Redesigning a minibinder against HisH

The target was imidazole glycerol phosphate synthase subunit HisH.

Target sequence: MSDSIVDNVTANPQPEDKSSPFRGSGGIGIIRYGAGNIFSLTAALERLGIPYGMIFKEEDFDQYDRYIIPGVGHAGAAMNKLEQTGLIPKIKSLTKPVLGICVGMQLLTAHSEEGDSNLLNIFPVKTLRFKDSADYKVPHTGWNQTFPEKGNPLFENIPGGSHFYFVHSYFIEYDEAYTLSSTDYNNKFSASIWRDNFFGVQFHPEKSGKYGETLLTNFSKI

Starting binder sequence: MITREDFIKGAKRLKELLDKYEDIVSEYRDSLISDFLYYADTEPDGNLQEFLDKMEKETEEFKQ

Predicted structure:
């Protein structure tokens, strides 16, 4: 009855179309490691009709076409929580699209000044703290413009200078090789990053209005 | 439907949560405020108390 299924045992994606939104087409796996931002993100995915599920352990990954690493708060604490899952080797081996949001983006970098923490090093760039000043209070909280630096599927149909919601005290340094979009707050920084199958956004698309929703929809189709 | 009364009651509860978690990093607390406001604006048939219940559980998980 189930012949030739041996190839599927190796966790290769199956050819599709079986019609179930999660089984035939996959969907977004949200990596749960305790760094917050889950329910707000899932509410946005539900409004958009984007199928999703939760990933707690290595075998959960195979069900999904792409992944989100969420999180808000302290990068060093988030890294410690991620380490406790045992999932880091699996995450680093992923070849399907991955989106890190906010702290989840920062985890993709090499190092953060927050806690003097070594991170995943998928992007060999640093996460640095904004300088305090009367004109640029830390954290950077609120709506700000973001400018794509290169063509890419994530920002399709999103005009340059569109506003997104930010809430962070640390930023990823600008780097021509990896910066996908930039924002200015006291200094120019990477509002998003891209390398191979890994994407990151510093802003919160799940609460950034129309263009945040467009970005999540674009990610769901990559 | 989220009524004006539902929103006011929800906002009062959000303040209680923010007071309970005043030692959590400010970015997280600011994110709770924006989560509440955005949910209330985009989910007119939502349940604010259920959302706040989940927010509280998630915040407890976030604490180390």
């Amino acid at each position: 009855m189930s012949d030739s299924i041996v190839d599927n045992v190796t966790a290769n994606p199956q050819p599709e179309d079986k019609s179930s939104p999660f089984r035939g087409s996959g969907g977004i796996g949200i990596i749960r490691y305790g760094a917050g931002n889950i329910f707000s993100l899932t509410a946005a995915l539900e409004r958009l009709g984007i199928p999703y599920g939760m990933i707690f352990k290595e075998e959960d990954f195979d069900q999904y076409d792409r992944y989100i690493i969420p999180g808000v708060g302290h990068a060093g604490a988030a890294m410690n929580k991620l380490e406790q899952t045992g999932l880091i080797p699996k995450i680093k081996s992923l070849t399907k699209p991955v989106l890190g949001i906010c702290v989840g983006m920062q985890l993709l970098t090499a190092h953060s000044e927050e806690g003097d923490s070594n991170l995943l090093n998928i992007f060999p760039v640093k996460t640095l703290r904004f300088k305090d000043s009367a004109d640029y209070k830390v954290p950077h909280t609120g709506w700000n413009q973001t400018f794509p630096e290169k063509g890419n599927p994530l920002f399709e149909n999103i005009p340059g200078g569109s506003h997104f919601y930010f809430v962070h005290s640390y930023f990823i340094e600008y780097d021509e090789a990896y910066t996908l979009s930039s924002t200015d707050y006291n200094n120019k920084f990477s509002a998003s990053i891209w390398r191979d199958n890994f994407f990151g956004v510093q802003f919160h698309p799940e609460k950034s209005g129309k263009y945040g929703e467009t970005l999540l929809t674009n990610f769901s189709k990559i | 439907m989220i009524t004006r009364e539902d929103f006011i009651k929800g906002a009062k509860r959000l303040k209680e949560l923010l007071d309970k978690y005043e030692d959590i990093v400010s970015e997280y607390r600011d994110s709770l405020i924006s989560d509440f406001l955005y949910y209330a604006d985009t989910e007119p048939d939502g349940n604010l108390q259920e959302f706040l219940d989940k927010m509280e559980k998630e915040t407890e998980e976030f604490k180390q």

All structures and outcomes described here were computed rather than measured, and real binding may differ.

Round 1 swapped E43→I in a binder loop and E58→Y in helix 3. Here is what the pair did: it lowered predicted affinity. In the starting binder, E43 formed a salt bridge with target R47, while E58 lay against target G36, N37 and I38 and hydrogen-bonded to the backbone of the latter two. The variant could not be placed reliably, so its contacts were unknown. Losing either carboxylate could have mattered, and neither swap was kept.

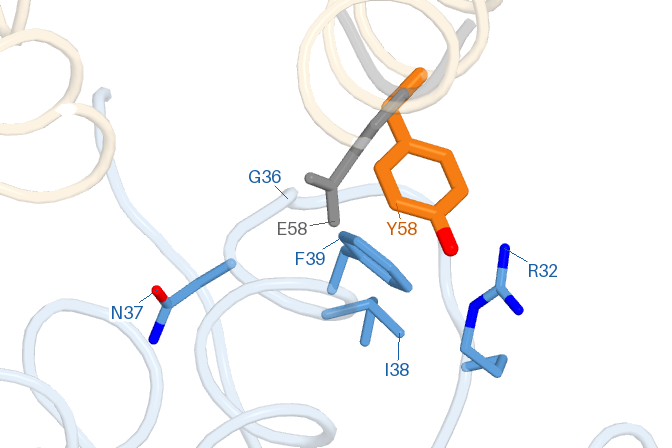
E58→Y laid onto the earlier design's pose, with the old side chain gray, the new one orange, and target R32 and G36 to F39 blue. These views use one predicted model apiece and draw its polar contacts as dashes; the description keeps to bonds found in a majority of the models.

Round 2 combined Y38→V in helix 2 with E58→Y. The bottom line was much poorer predicted binding than the starting design. Binder Y38 had rested on target K207 and hydrogen-bonded to the backbone of target G209, a reach that valine lacks. Again no dependable pose emerged. E58→Y was common to both setbacks, but it was never tested alone.

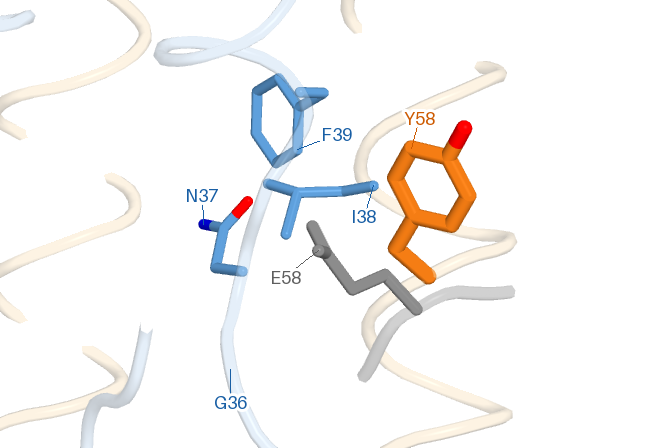
E58→Y beside target G36, N37, I38 and F39.

Round 3 evaluated F51→M in helix 3. This binder was predicted to bind more strongly than the starting one and became the best design so far. Both side chains leaned on target F39, but with methionine present, binder Y39 also reached that ring, and binder S31 gained a hydrogen bond to target N37. The flexible side chain may have let its neighbours settle closer.

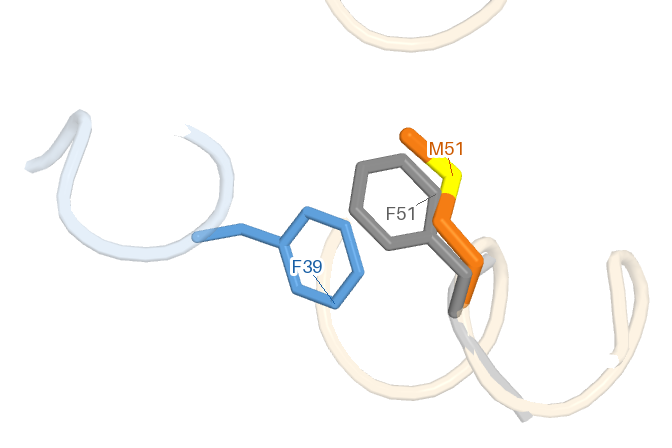
F51→M next to target F39.

Round 4 tried F62→V near the end of helix 3. The swap raised predicted affinity and was carried forward. Valine preserved both the contact with target A35 and the backbone hydrogen bond to target K81. Elsewhere, binder E58 gained a hydrogen bond to the backbone of target F39, and the backbone of binder E61 gained one to K81. Binder E27 lost some of its hold on target H168 and S169, and S31 lost its new bond. Perhaps the smaller residue seated helix 3 better.

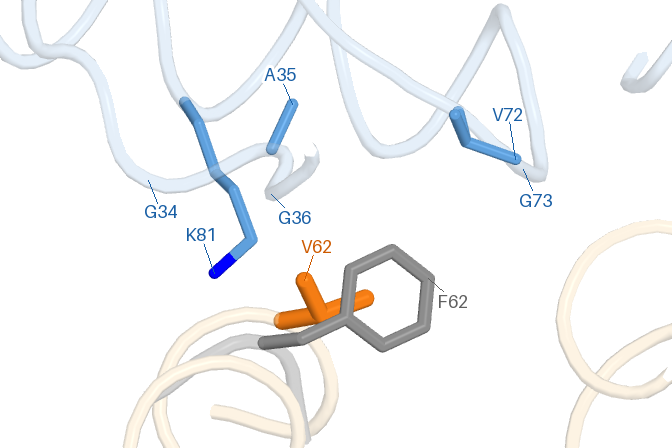
F62→V with target G34 to G36, V72, G73 and K81.

Round 5 paired D30→L in helix 2 with E58→D. The bottom line was improved binding in the prediction, and both swaps stayed. Binder position 30 traded a hydrogen bond with target T141 for nonpolar contact with target V167. The shorter D58 gave up the bonds to the target backbone at N37 and F39, kept the one at I38, and formed a salt bridge with target R32. Binder Y28 also reached target G36, and binder D35 added contacts with target N37 and K207. The credit could not be divided between the swaps.

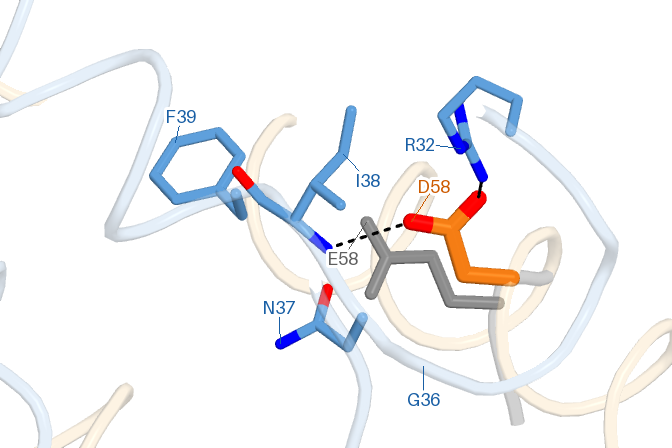
E58→D with target R32 and G36 to F39.

Round 6 evaluated V62→L. This binder was expected to bind more weakly than the best design so far, so valine stayed. Leucine touched target A35 and G36, as valine by then did, and its backbone bonded to target K81, but binder D35 no longer nestled against target K207. The local contacts did not explain the drop.

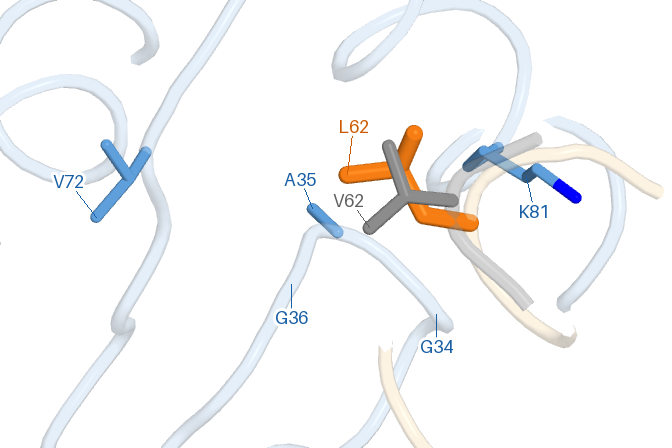
V62→L among target G34 to G36, V72 and K81.

Round 7 made Y28→E in helix 2 and E61→D in helix 3. Together they lowered predicted affinity sharply and were dropped. Binder E28 still touched target V72 but not G36, while binder D61 had no lasting contact, losing the salt bridge to target R32 and the backbone bond to target K81. Binder V25 and D35 lost contacts too. A charge against valine and a shortened reach toward arginine were both plausible costs.

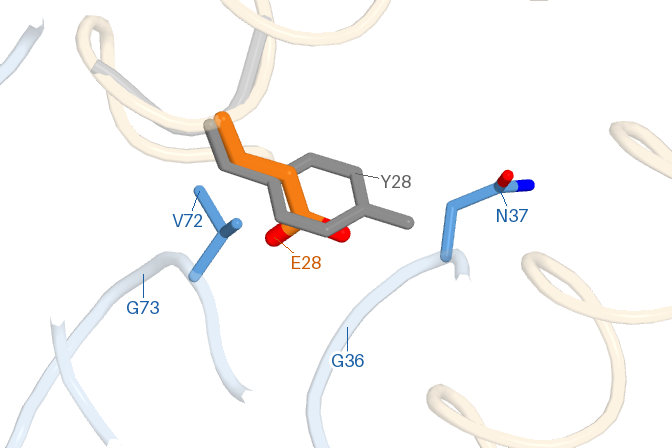
Y28→E near target G36, N37, V72 and G73.

Round 8 changed helix 2 with S34→D and Y38→Q. The upshot was far poorer predicted binding, and neither was kept. Binder S34 had fitted against target Y165 and K207, hydrogen-bonding to the lysine on which Y38 also rested. An aspartate near lysine might look attractive, but it could have crowded this spot, and glutamine offered no ring. Without a trustworthy pose, these remained guesses.

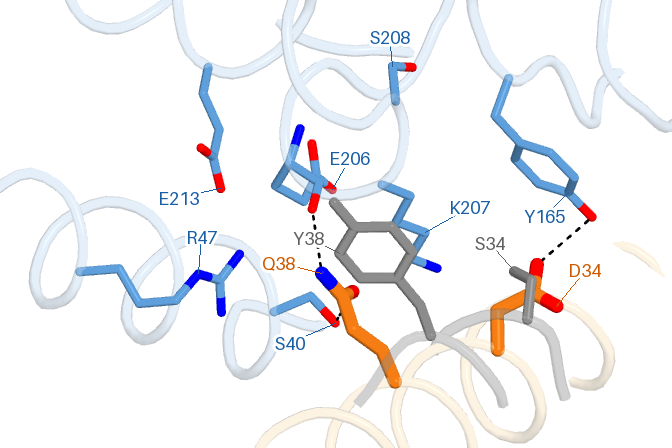
S34→D and Y38→Q with target residues including Y165, E206, K207 and S208.

Round 9 evaluated E61→A alone. The variant was modelled to bind more weakly than the best design so far and was set aside. Alanine retained the backbone hydrogen bond to target K81, which needs no particular side chain, but lost the salt bridge to target R32. That suggested the long acidic side chain was useful here.

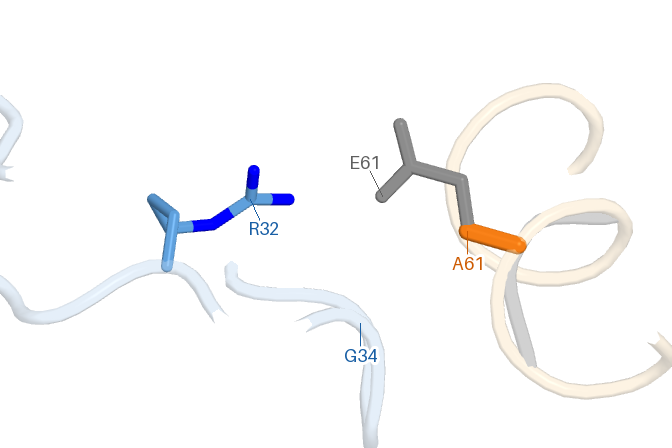
E61→A beside target R32 and G34.

Round 10 tried Y28→M. The swap lowered computed affinity, so tyrosine remained. Like glutamate earlier, methionine held on to target V72 and lost target G36. Being nonpolar was apparently not enough, and the broad ring may have spanned the two target loops better.

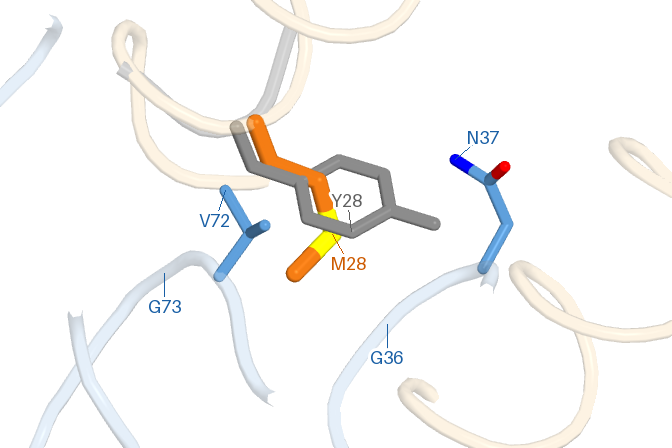
Y28→M with target G36, N37, V72 and G73.

Round 11 combined K54→Y and V62→L in helix 3. The bottom line was that predicted binding stayed about the same, and the pair was not adopted. Tyrosine lay on target F39 as lysine had. Leucine touched target A35 and made the backbone bond to target K81, while both it and binder Y28 lacked the earlier contact with target G36. Since V62→L alone had hurt, K54→Y may have compensated, though the contacts did not show how.

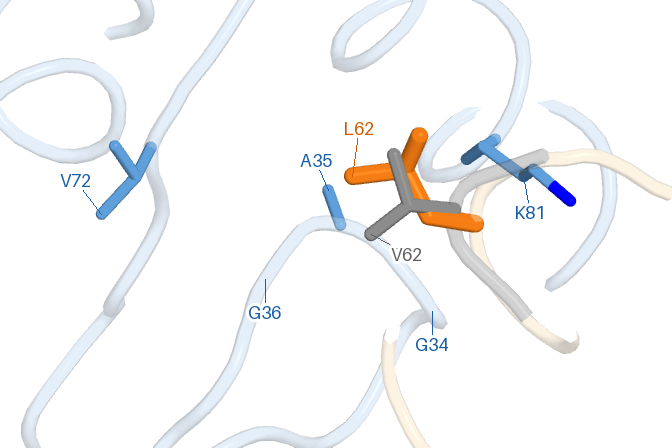
V62→L near target G34 to G36, V72 and K81.

Round 12 evaluated Y38→F. This binder was predicted to bind far more weakly than the best design so far and was discarded. The ring still lay on target K207, but removing the hydroxyl removed the hydrogen bond to the backbone of target G209. Binder S31, S34 and D35 each lost an interaction with K207 as well, suggesting that the hydroxyl helped position this whole face of helix 2.

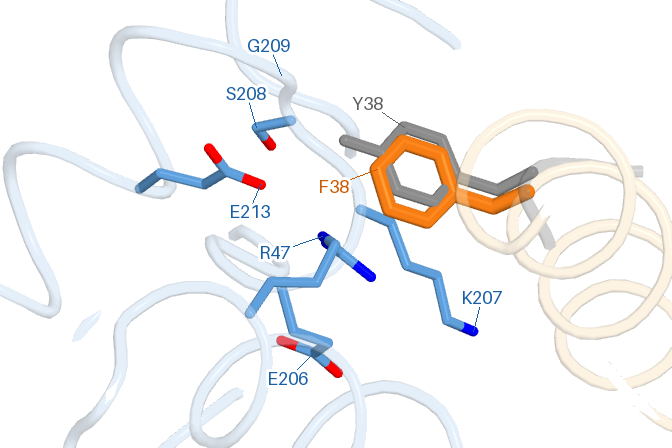
Y38→F with target R47, E206 to G209 and E213.

Round 13 tried M51→F, restoring the original residue. That lowered predicted affinity greatly, and methionine stayed. Phenylalanine still met target F39, but binder Y28 lost target G36, and binder D58 lost its bond to the backbone of target I38. As in round 3, this position seemed to act through the fit of other residues.

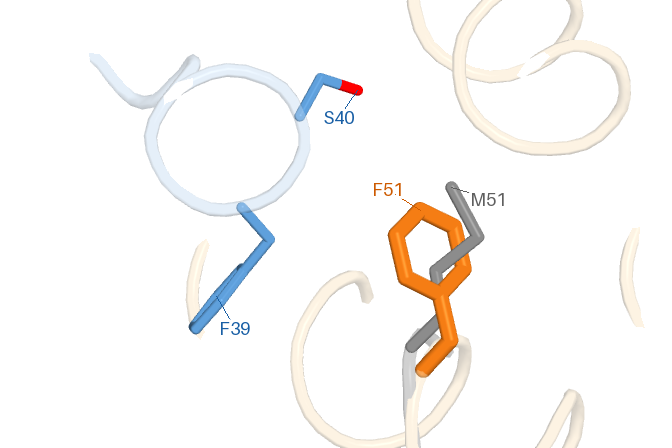
M51→F beside target F39 and S40.

Round 14 made the swap K54→S. The result was improved predicted binding, and this became the best design so far. Serine stayed against target F39 and hydrogen-bonded to target N37 through both side chain and backbone. Binder D58 also bonded to N37, and binder E50 reached F39. These gains apparently outweighed the costs: binder L30 left target V167, D58 lost its bond to target I38, and binder D35 lost its bond to N37 and came near the like-charged target E206.

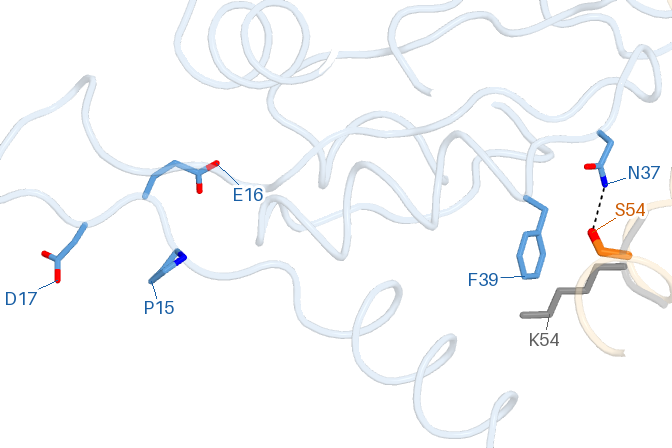
K54→S with target N37, F39 and P15 to D17.

Round 15 evaluated E43→D. This binder was expected to bind about as strongly as the best design so far, and glutamate was retained. Aspartate preserved the salt bridge with target R47 but no longer lay along the arginine, and binder E50 slipped off target F39. Charge seemed to matter more than length in this loop.

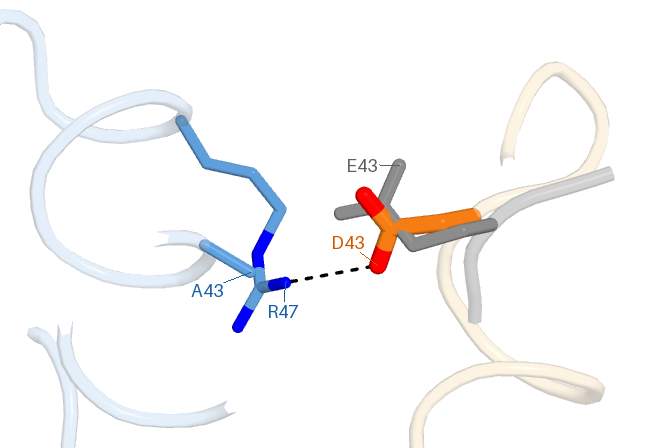
E43→D next to target A43 and R47.

The best design overall came from round 14 and carried D30→L, F51→M, K54→S, E58→D and F62→V. It was predicted to bind far better than the starting design, with a confidently modelled interface.

Final binder sequence: MITREDFIKGAKRLKELLDKYEDIVSEYRLSLISDFLYYADTEPDGNLQEMLDSMEKDTEEVKQ

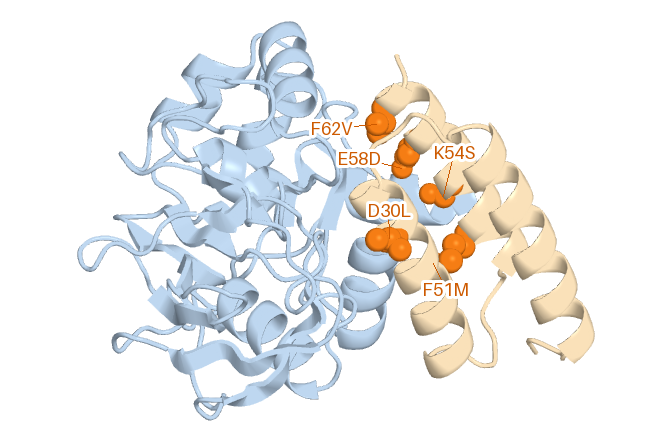
The final complex, with the target pale blue, the binder pale orange and the side chains changed from the start as orange spheres.

Against HisH, the predictions favored a binder whose helix 2 surrounded target K207 with S31, S34, an acidic D35 and above all Y38, whose hydroxyl reached the target backbone at G209. They also preferred tyrosine at binder position 28, against target V72, and accepted either acid at 43, facing target R47.

On the binder's helix 3, they favored flexible methionine at 51 against target F39, small polar serine at 54 for target N37, and compact valine at 62 by target A35. Acids suited 58 and 61 near target R32, although only D58 held that salt bridge in the final model, and its benefit was seen only together with L30. The predictions argued against phenylalanine at binder positions 38, 51 or 62, methionine at 28, alanine at 61, and leucine at 62 on its own. Tyrosine at 58, aspartate at 34 and glutamate at 28 also looked unfavorable, but only on the evidence of paired swaps.